The target is a bacterial transposase helix-turn-helix domain-containing protein. Its binding site is a largely helical surface of aliphatic and aromatic side chains, interspersed with charged groups and accessible backbone.

Target sequence: MHLTYARISKHPYNFIRITGLRLETFEQLVLKVRPLFEELESSKLRHGRMSHLPTLEDKLLCVLMYYRTYISHVFLGYLFNLHNPNICRLLRKMEPLLAKKISIKKIVA

The starting design is a 69-residue minibinder with four helices: SRREIQAAYGYPPPKAKGPQPNMTFDEYKKMSAEELKQAIREYMAARGISPDSDFGQFLMEFFDEMEAQ

Co-folded model of the target and the binder:
């Protein structure tokens, strides 16, 4: 068993606890990030398998949870069933995309 | 920018090595539910995460749910 967007999104209070965002706000952020993410992925010929974080929502959840909680990469990876090197790669990949679409005022609530 | 993310969620801790468990991903995966909850409590204590905080409460509830499977 591991943490997924599908599981946590059924628990709005827990979603806020771990991300600092209401579910609706997170979903709007996903909509804003998706075009950038798809553009980035379409430029790669060797897409990895989606065996560890299959959706954009799962990827963003993991990244936002990291910034909300400051837990170690190893522990974050355990929660999401990802080895530590995959967490580093995920953060480096997703941070520029998230930074372009995140609004400080919308997060601080 | 990265600064905007960090400002909203606070800055990630510097590379401080505080007293935290020296556990790997595979070691966490091998733990029983009881062992894992204890390891998480120790991790939270080492990092200054209160068990009464939003995240601390989530962790305990999440691992209780895992135990019940």
């Amino acid at each position: 068993m591991h943490l997924t967007y599908a599981r946590i999104s059924k628990h709005p209070y827990n979603f806020i606890r771990i991300t600092g965002l209401r579910l609706e706000t997170f979903e709007q952020l996903v909509l804003k990030v998706r075009p950038l993410f798809e553009e980035l992925e379409s430029s790669k010929l060797r897409h990895g398998r989606m065996s560890h974080l299959p959706t954009l929502e799962d990827k963003l959840l993991c990244v936002l949870m990291y910034y909300r909680t400051y837990i170690s990469h190893v522990f974050l990876g355990y929660l999401f069933n990802l080895h530590n090197p995959n967490i580093c790669r995920l953060l480096r990949k997703m941070e520029p995309l998230l930074a372009k679409k995140i609004s400080i005022k919308k997060i601080v609530a | 920018s990265r600064r905007e993310i960090q400002a909203a969620y606070g800055y990630p801790p510097p590379k401080a090595k505080g007293p935290q468990p020296n556990m790997t991903f595979d070691e966490y995966k091998k733990m029983s539910a009881e062992e894992l909850k204890q390891a998480i409590r120790e991790y939270m204590a080492a990092r200054g995460i209160s068990p009464d905080s939003d995240f601390g409460q989530f962790l305990m509830e999440f691992f209780d749910e895992m135990e019940a499977q």

All structures and binding effects described here come from calculation rather than experiment. Each mutant is made from, and compared with, the best design so far.

## I40->S and F58->E

Together, I40->S and F58->E are predicted to be deleterious. Originally, binder I40 in helix 3 rests against target F75, and binder F58 in helix 4 against target L3, N14 and I18. The mutant cannot be placed reliably, plausibly because two largely hydrophobic contacts receive polar side chains.

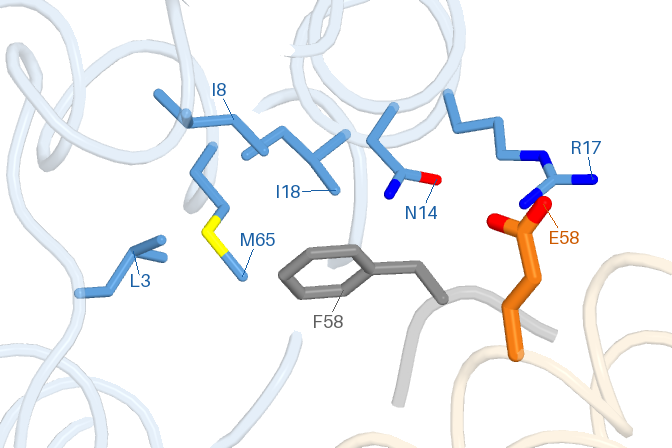
F58->E overlaid on the earlier pose, with the old side chain gray, the new one orange, and target residues including L3, N14 and I18 blue. Only one of the repeated predictions is pictured each time, with dashes for its possible hydrogen bonds; only those that persist from model to model count as bonds in the text.

## K29->I

K29->I, in helix 2, ranks lower. The lysine lies against target Y78 and hydrogen-bonds to target N81. Isoleucine is shorter, branched and uncharged, but without a dependable model of the mutant complex, it is unclear which difference matters.

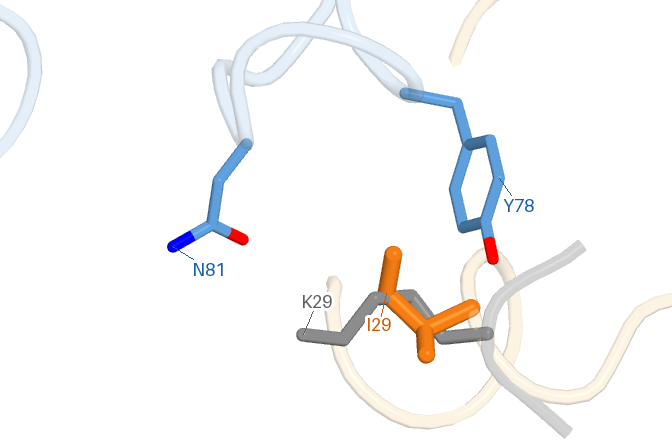
K29->I overlaid on the earlier pose, beside target Y78 and N81.

## P13->A and Y43->W

The calculation disfavors P13->A with Y43->W. Binder loop residue P13 only grazes target Y70, whereas binder Y43 in helix 3 contacts target I71 and F75 and hydrogen-bonds to the S72 backbone. The mutant's placement is uncertain; tryptophan may be too bulky, or losing proline may loosen the loop.

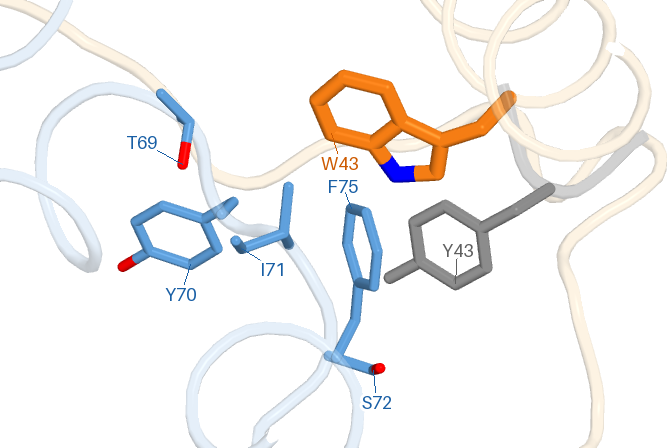
Y43->W near target I71, S72 and F75.

## I40->F and F58->D

Combining I40->F with F58->D underperforms in silico and yields no trustworthy binding geometry. Aspartate probably suits target L3 and I18 poorly compared with the original ring, although enlarging binder residue 40 could also crowd target F75.

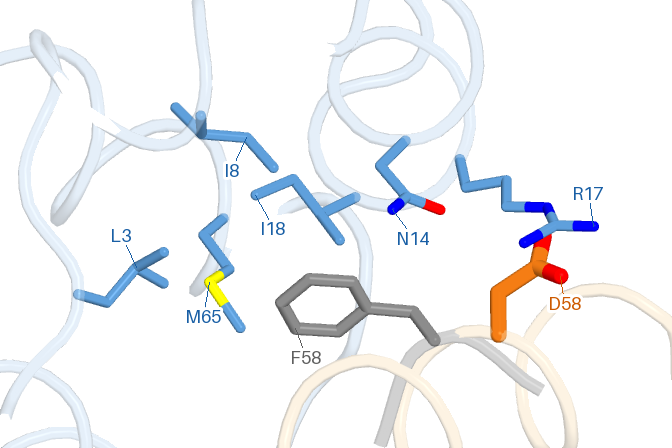
F58->D overlaid on the earlier pose, among target L3, N14 and I18.

## M66->L

M66->L, in helix 4, is predicted to be neutral and is not retained. Either hydrophobic side chain contacts target M1. Elsewhere, binder R2 and Y9 gain hydrogen bonds to target Y67 and the L64 backbone, respectively, while binder K29 loses its bond to target N81.

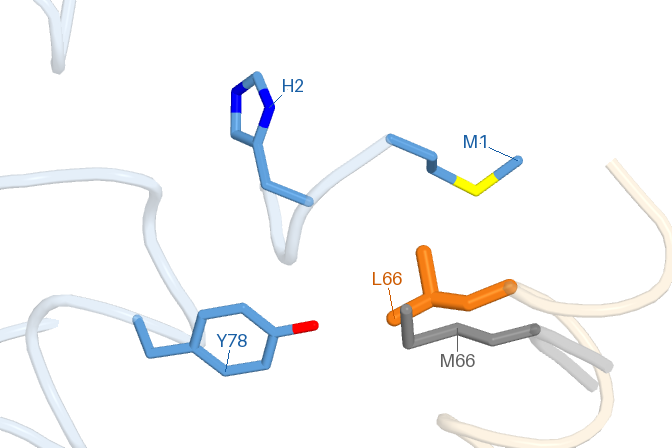
M66->L with target M1, H2 and Y78.

## F58->H

F58->H ranks lower, and its position on the target is unresolved. Histidine keeps a ring but is smaller and more polar. This single mutation suggests that the patch around target L3 and I18 needs hydrophobic bulk.

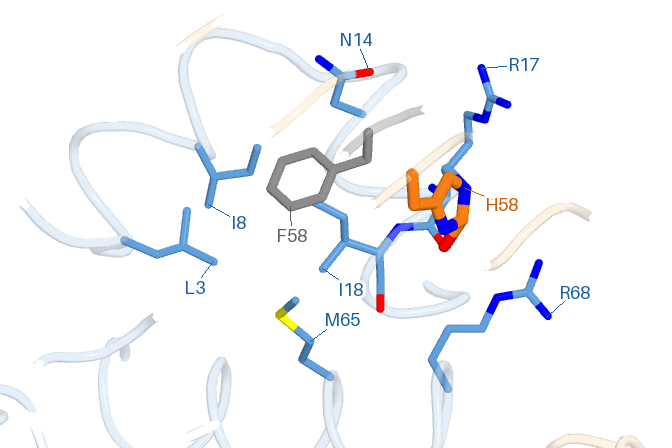
F58->H among target L3, I8, N14 and I18.

## P12->D

P12->D leaves the ranking essentially unchanged and is set aside. The loop proline only brushes target Y70 and aspartate finds no lasting partner, consistent with a peripheral position.

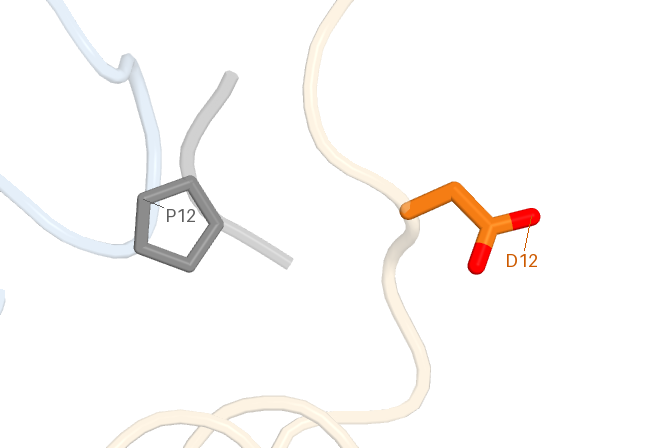
P12->D, with the old binder overlaid on the new pose and no target residue close enough to draw.

## D26->Q

D26->Q, in helix 2, is neutral in the calculation. Glutamine turns a marginal contact with target H83 into packing and a hydrogen bond, while binder Y9 loses contact with target R68. The changes may offset each other, and the starting design remains the best design so far.

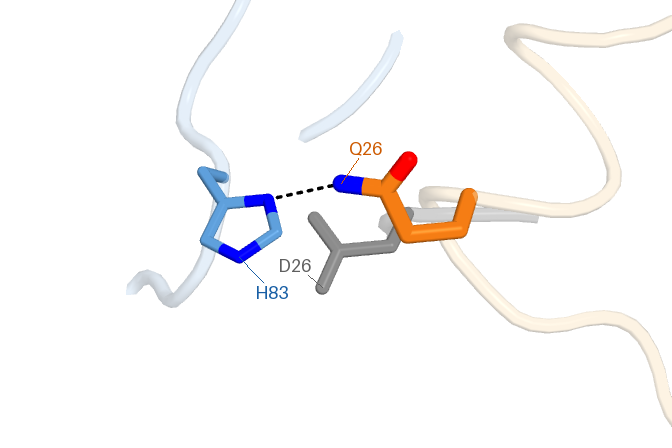
D26->Q beside target H83.

## Y43->V

Y43->V is predicted to be beneficial and is carried forward. Valine still contacts target I71 and F75 but gives up the bond to the S72 backbone. Binder Q20 now bonds to the target backbone at Y70 and S72, and binder I49 reaches target T69. A smaller side chain may let these neighbors settle closer, outweighing the lost contacts of binder A8, Y9 and K29 with target I104, I107 and N81, respectively.

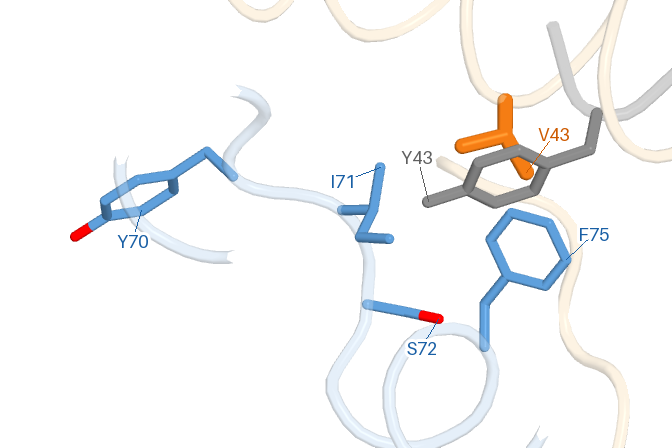
Y43->V with target Y70, I71, S72 and F75.

## Y28->H and Q57->L

Y28->H with Q57->L ranks far lower, and no reliable complex emerges. Binder Y28 in helix 2 spans target V74, F75 and Y78, whereas binder Q57 in helix 4 now scarcely reaches target R17. Disrupted tyrosine packing is the likelier cause, although neither mutation is tested alone.

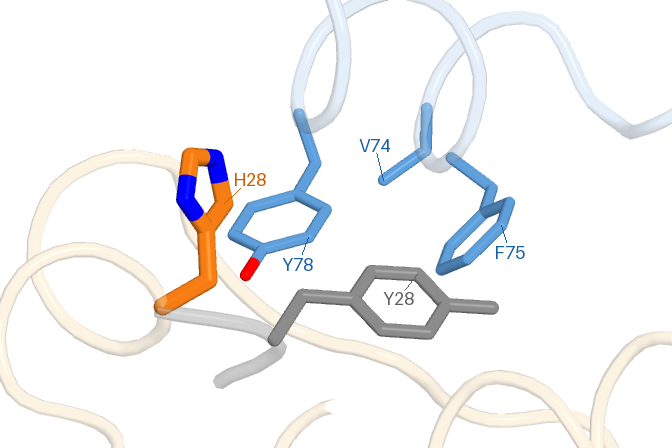
Y28->H facing target V74, F75 and Y78.

## Y9->L

Y9->L, in helix 1, outperforms the best design so far in silico and is kept. Tyrosine contacts target T19, L21, L64, Y67 and R68 and bonds to the T19 backbone; leucine touches just the aliphatic L21 and I102. Binder Y11 takes over the backbone bond, and binder Q6 gains one to target Y67, while binder R2 replaces I5 against target E95. The gain may therefore arise from rearranged neighboring contacts.

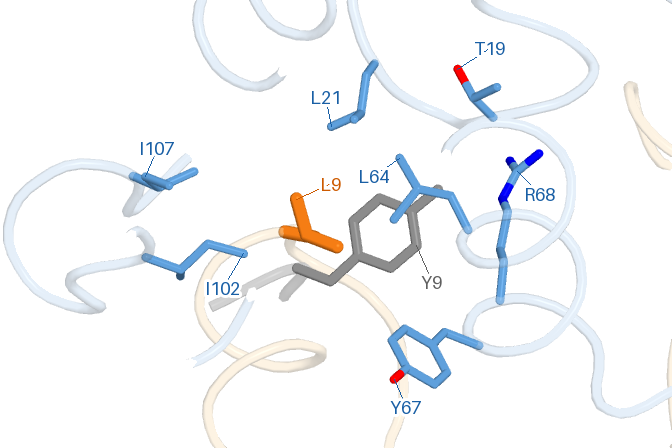
Y9->L among target T19, L21, Y67 and I102.

## M23->T and F25->S

The calculation favors M23->T with F25->S, and both are retained. Binder loop residue 23 skims target V74 before and after. In helix 2, serine gives up the ring's packing against target Y78, N81, L82 and H83, while binder K29 gains contact with target Y78. These contacts do not readily explain the improvement, and neither mutation can be credited alone.

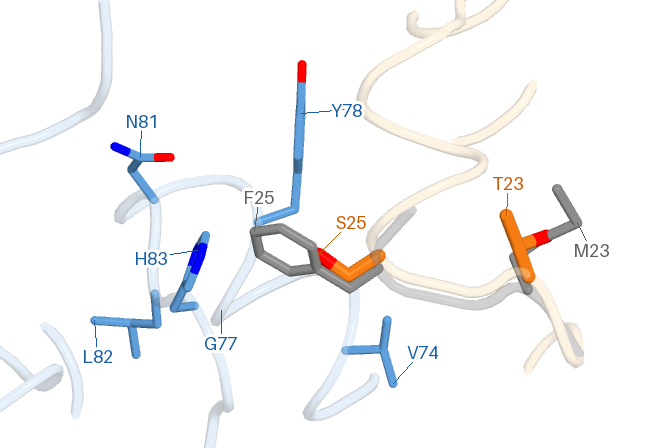
F25->S and M23->T near target V74, Y78, L82 and H83.

## I40->A and M44->L

I40->A with M44->L, both in helix 3, ranks higher and becomes the best design so far. Alanine preserves the contact with target F75, and leucine lightly touches target I71, where methionine had no stable partner. Binder V43 also renews its contact with target F75. The pair may seat the helix more snugly, though their separate effects are unknown.

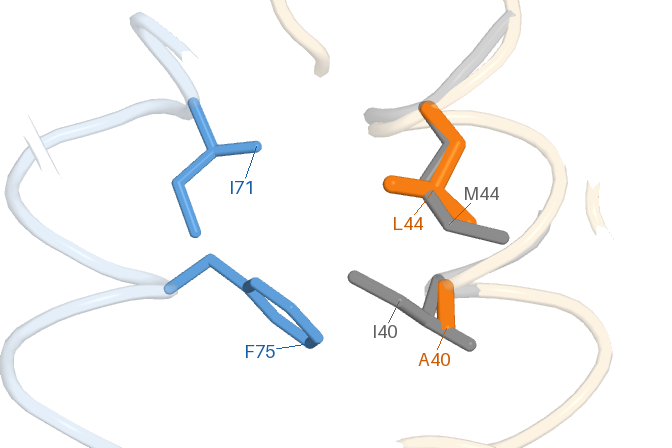
I40->A and M44->L beside target I71 and F75.

## K17->N

K17->N is predicted to be neutral and is not adopted. The loop lysine leans on target Y70, whereas asparagine makes no persistent contact, suggesting that this interaction contributes little.

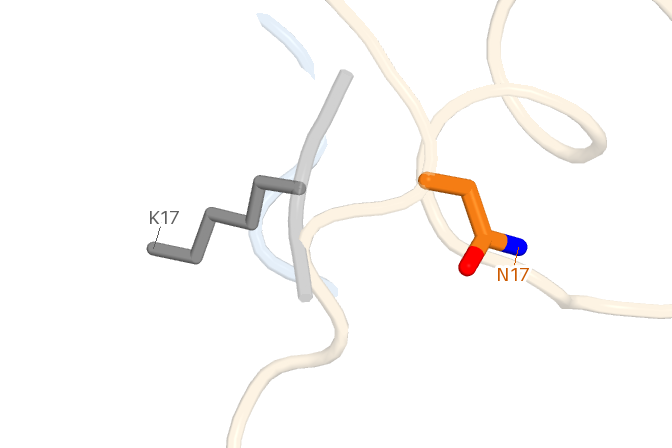
K17->N, with the old binder overlaid on the new pose and no target residue within drawing distance.

## Y11->Q and Q69->I

Y11->Q with Q69->I underperforms in silico. In the binder loop, Q11 keeps the bond to the target T19 backbone but loses the ring's packing against T19, L64, Y67 and R68. At the binder's terminus, residue 69 loses contact with target M1. Either loss may contribute, though the first is more extensive.

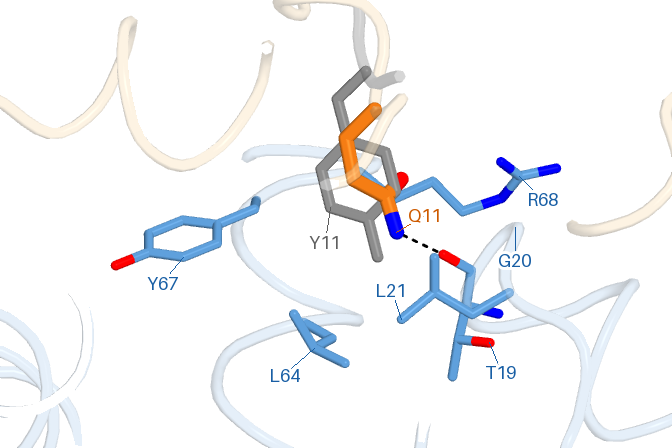
Y11->Q with target T19, L64, Y67 and R68.

## A8->E and Y28->R

A8->E with Y28->R is predicted to be strongly deleterious. Binder residue 8 in helix 1 still touches target I102, but arginine keeps only target Y78, abandoning V74 and F75. Binder Q20 and K29 also disengage from target S72 and Y78, respectively. Both mutants replacing Y28 fall sharply, which implicates that ring, although glutamate beside a hydrophobic residue may add a penalty.

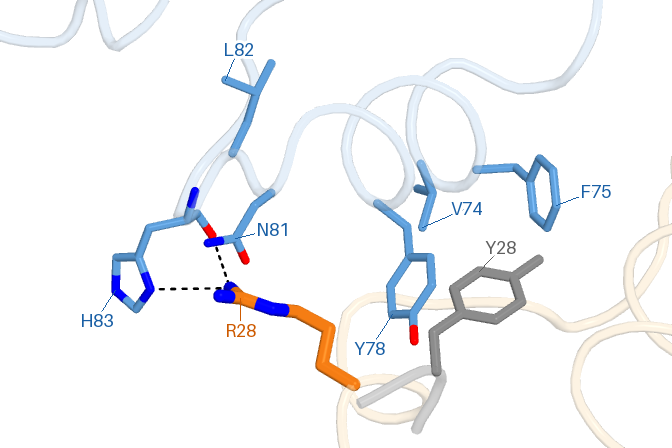
Y28->R near target V74, F75 and Y78.

## What the predictions favor

The overall best design carries Y9->L, M23->T, F25->S, I40->A, Y43->V and M44->L. It ranks far above the start, and its interface is predicted with confidence.

Final sequence: SRREIQAALGYPPPKAKGPQPNTTSDEYKKMSAEELKQAAREVLAARGISPDSDFGQFLMEFFDEMEAQ

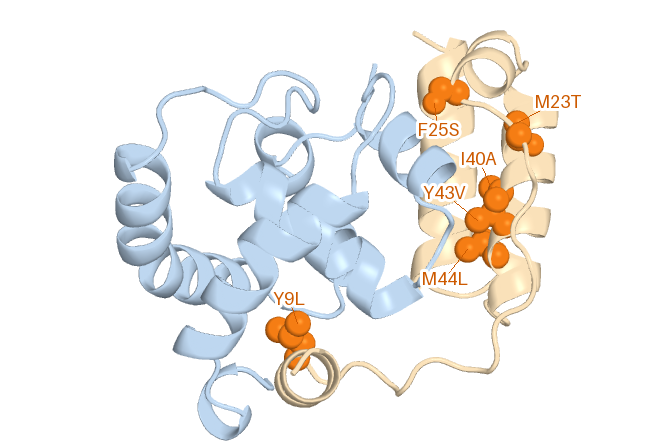
The final complex, with the target pale blue, the binder pale orange, and side chains that differ from the start as orange spheres.

The predictions favor aromatic anchors at three binder positions: Y28 against target V74, F75 and Y78; F58 against target L3, I8 and I18; and probably Y11 against target L64, Y67 and R68. Binder I5, F55, L59, F62 and F63 extend the modelled hydrophobic interface, and binder R2 and E61 form salt bridges with target E95 and R17, although none of these is varied.

Around the anchors, the calculation prefers compact side chains: leucine at binder position 9, valine at 43, alanine at 40 paired with leucine at 44, and serine at 25 paired with threonine at 23. In this arrangement, binder Q6, Y11, Q20 and R47 hydrogen-bond to the target backbone. The predictions argue against polar or charged replacements for binder F58 and Y28, isoleucine at 29 and, more tentatively, added bulk at 43.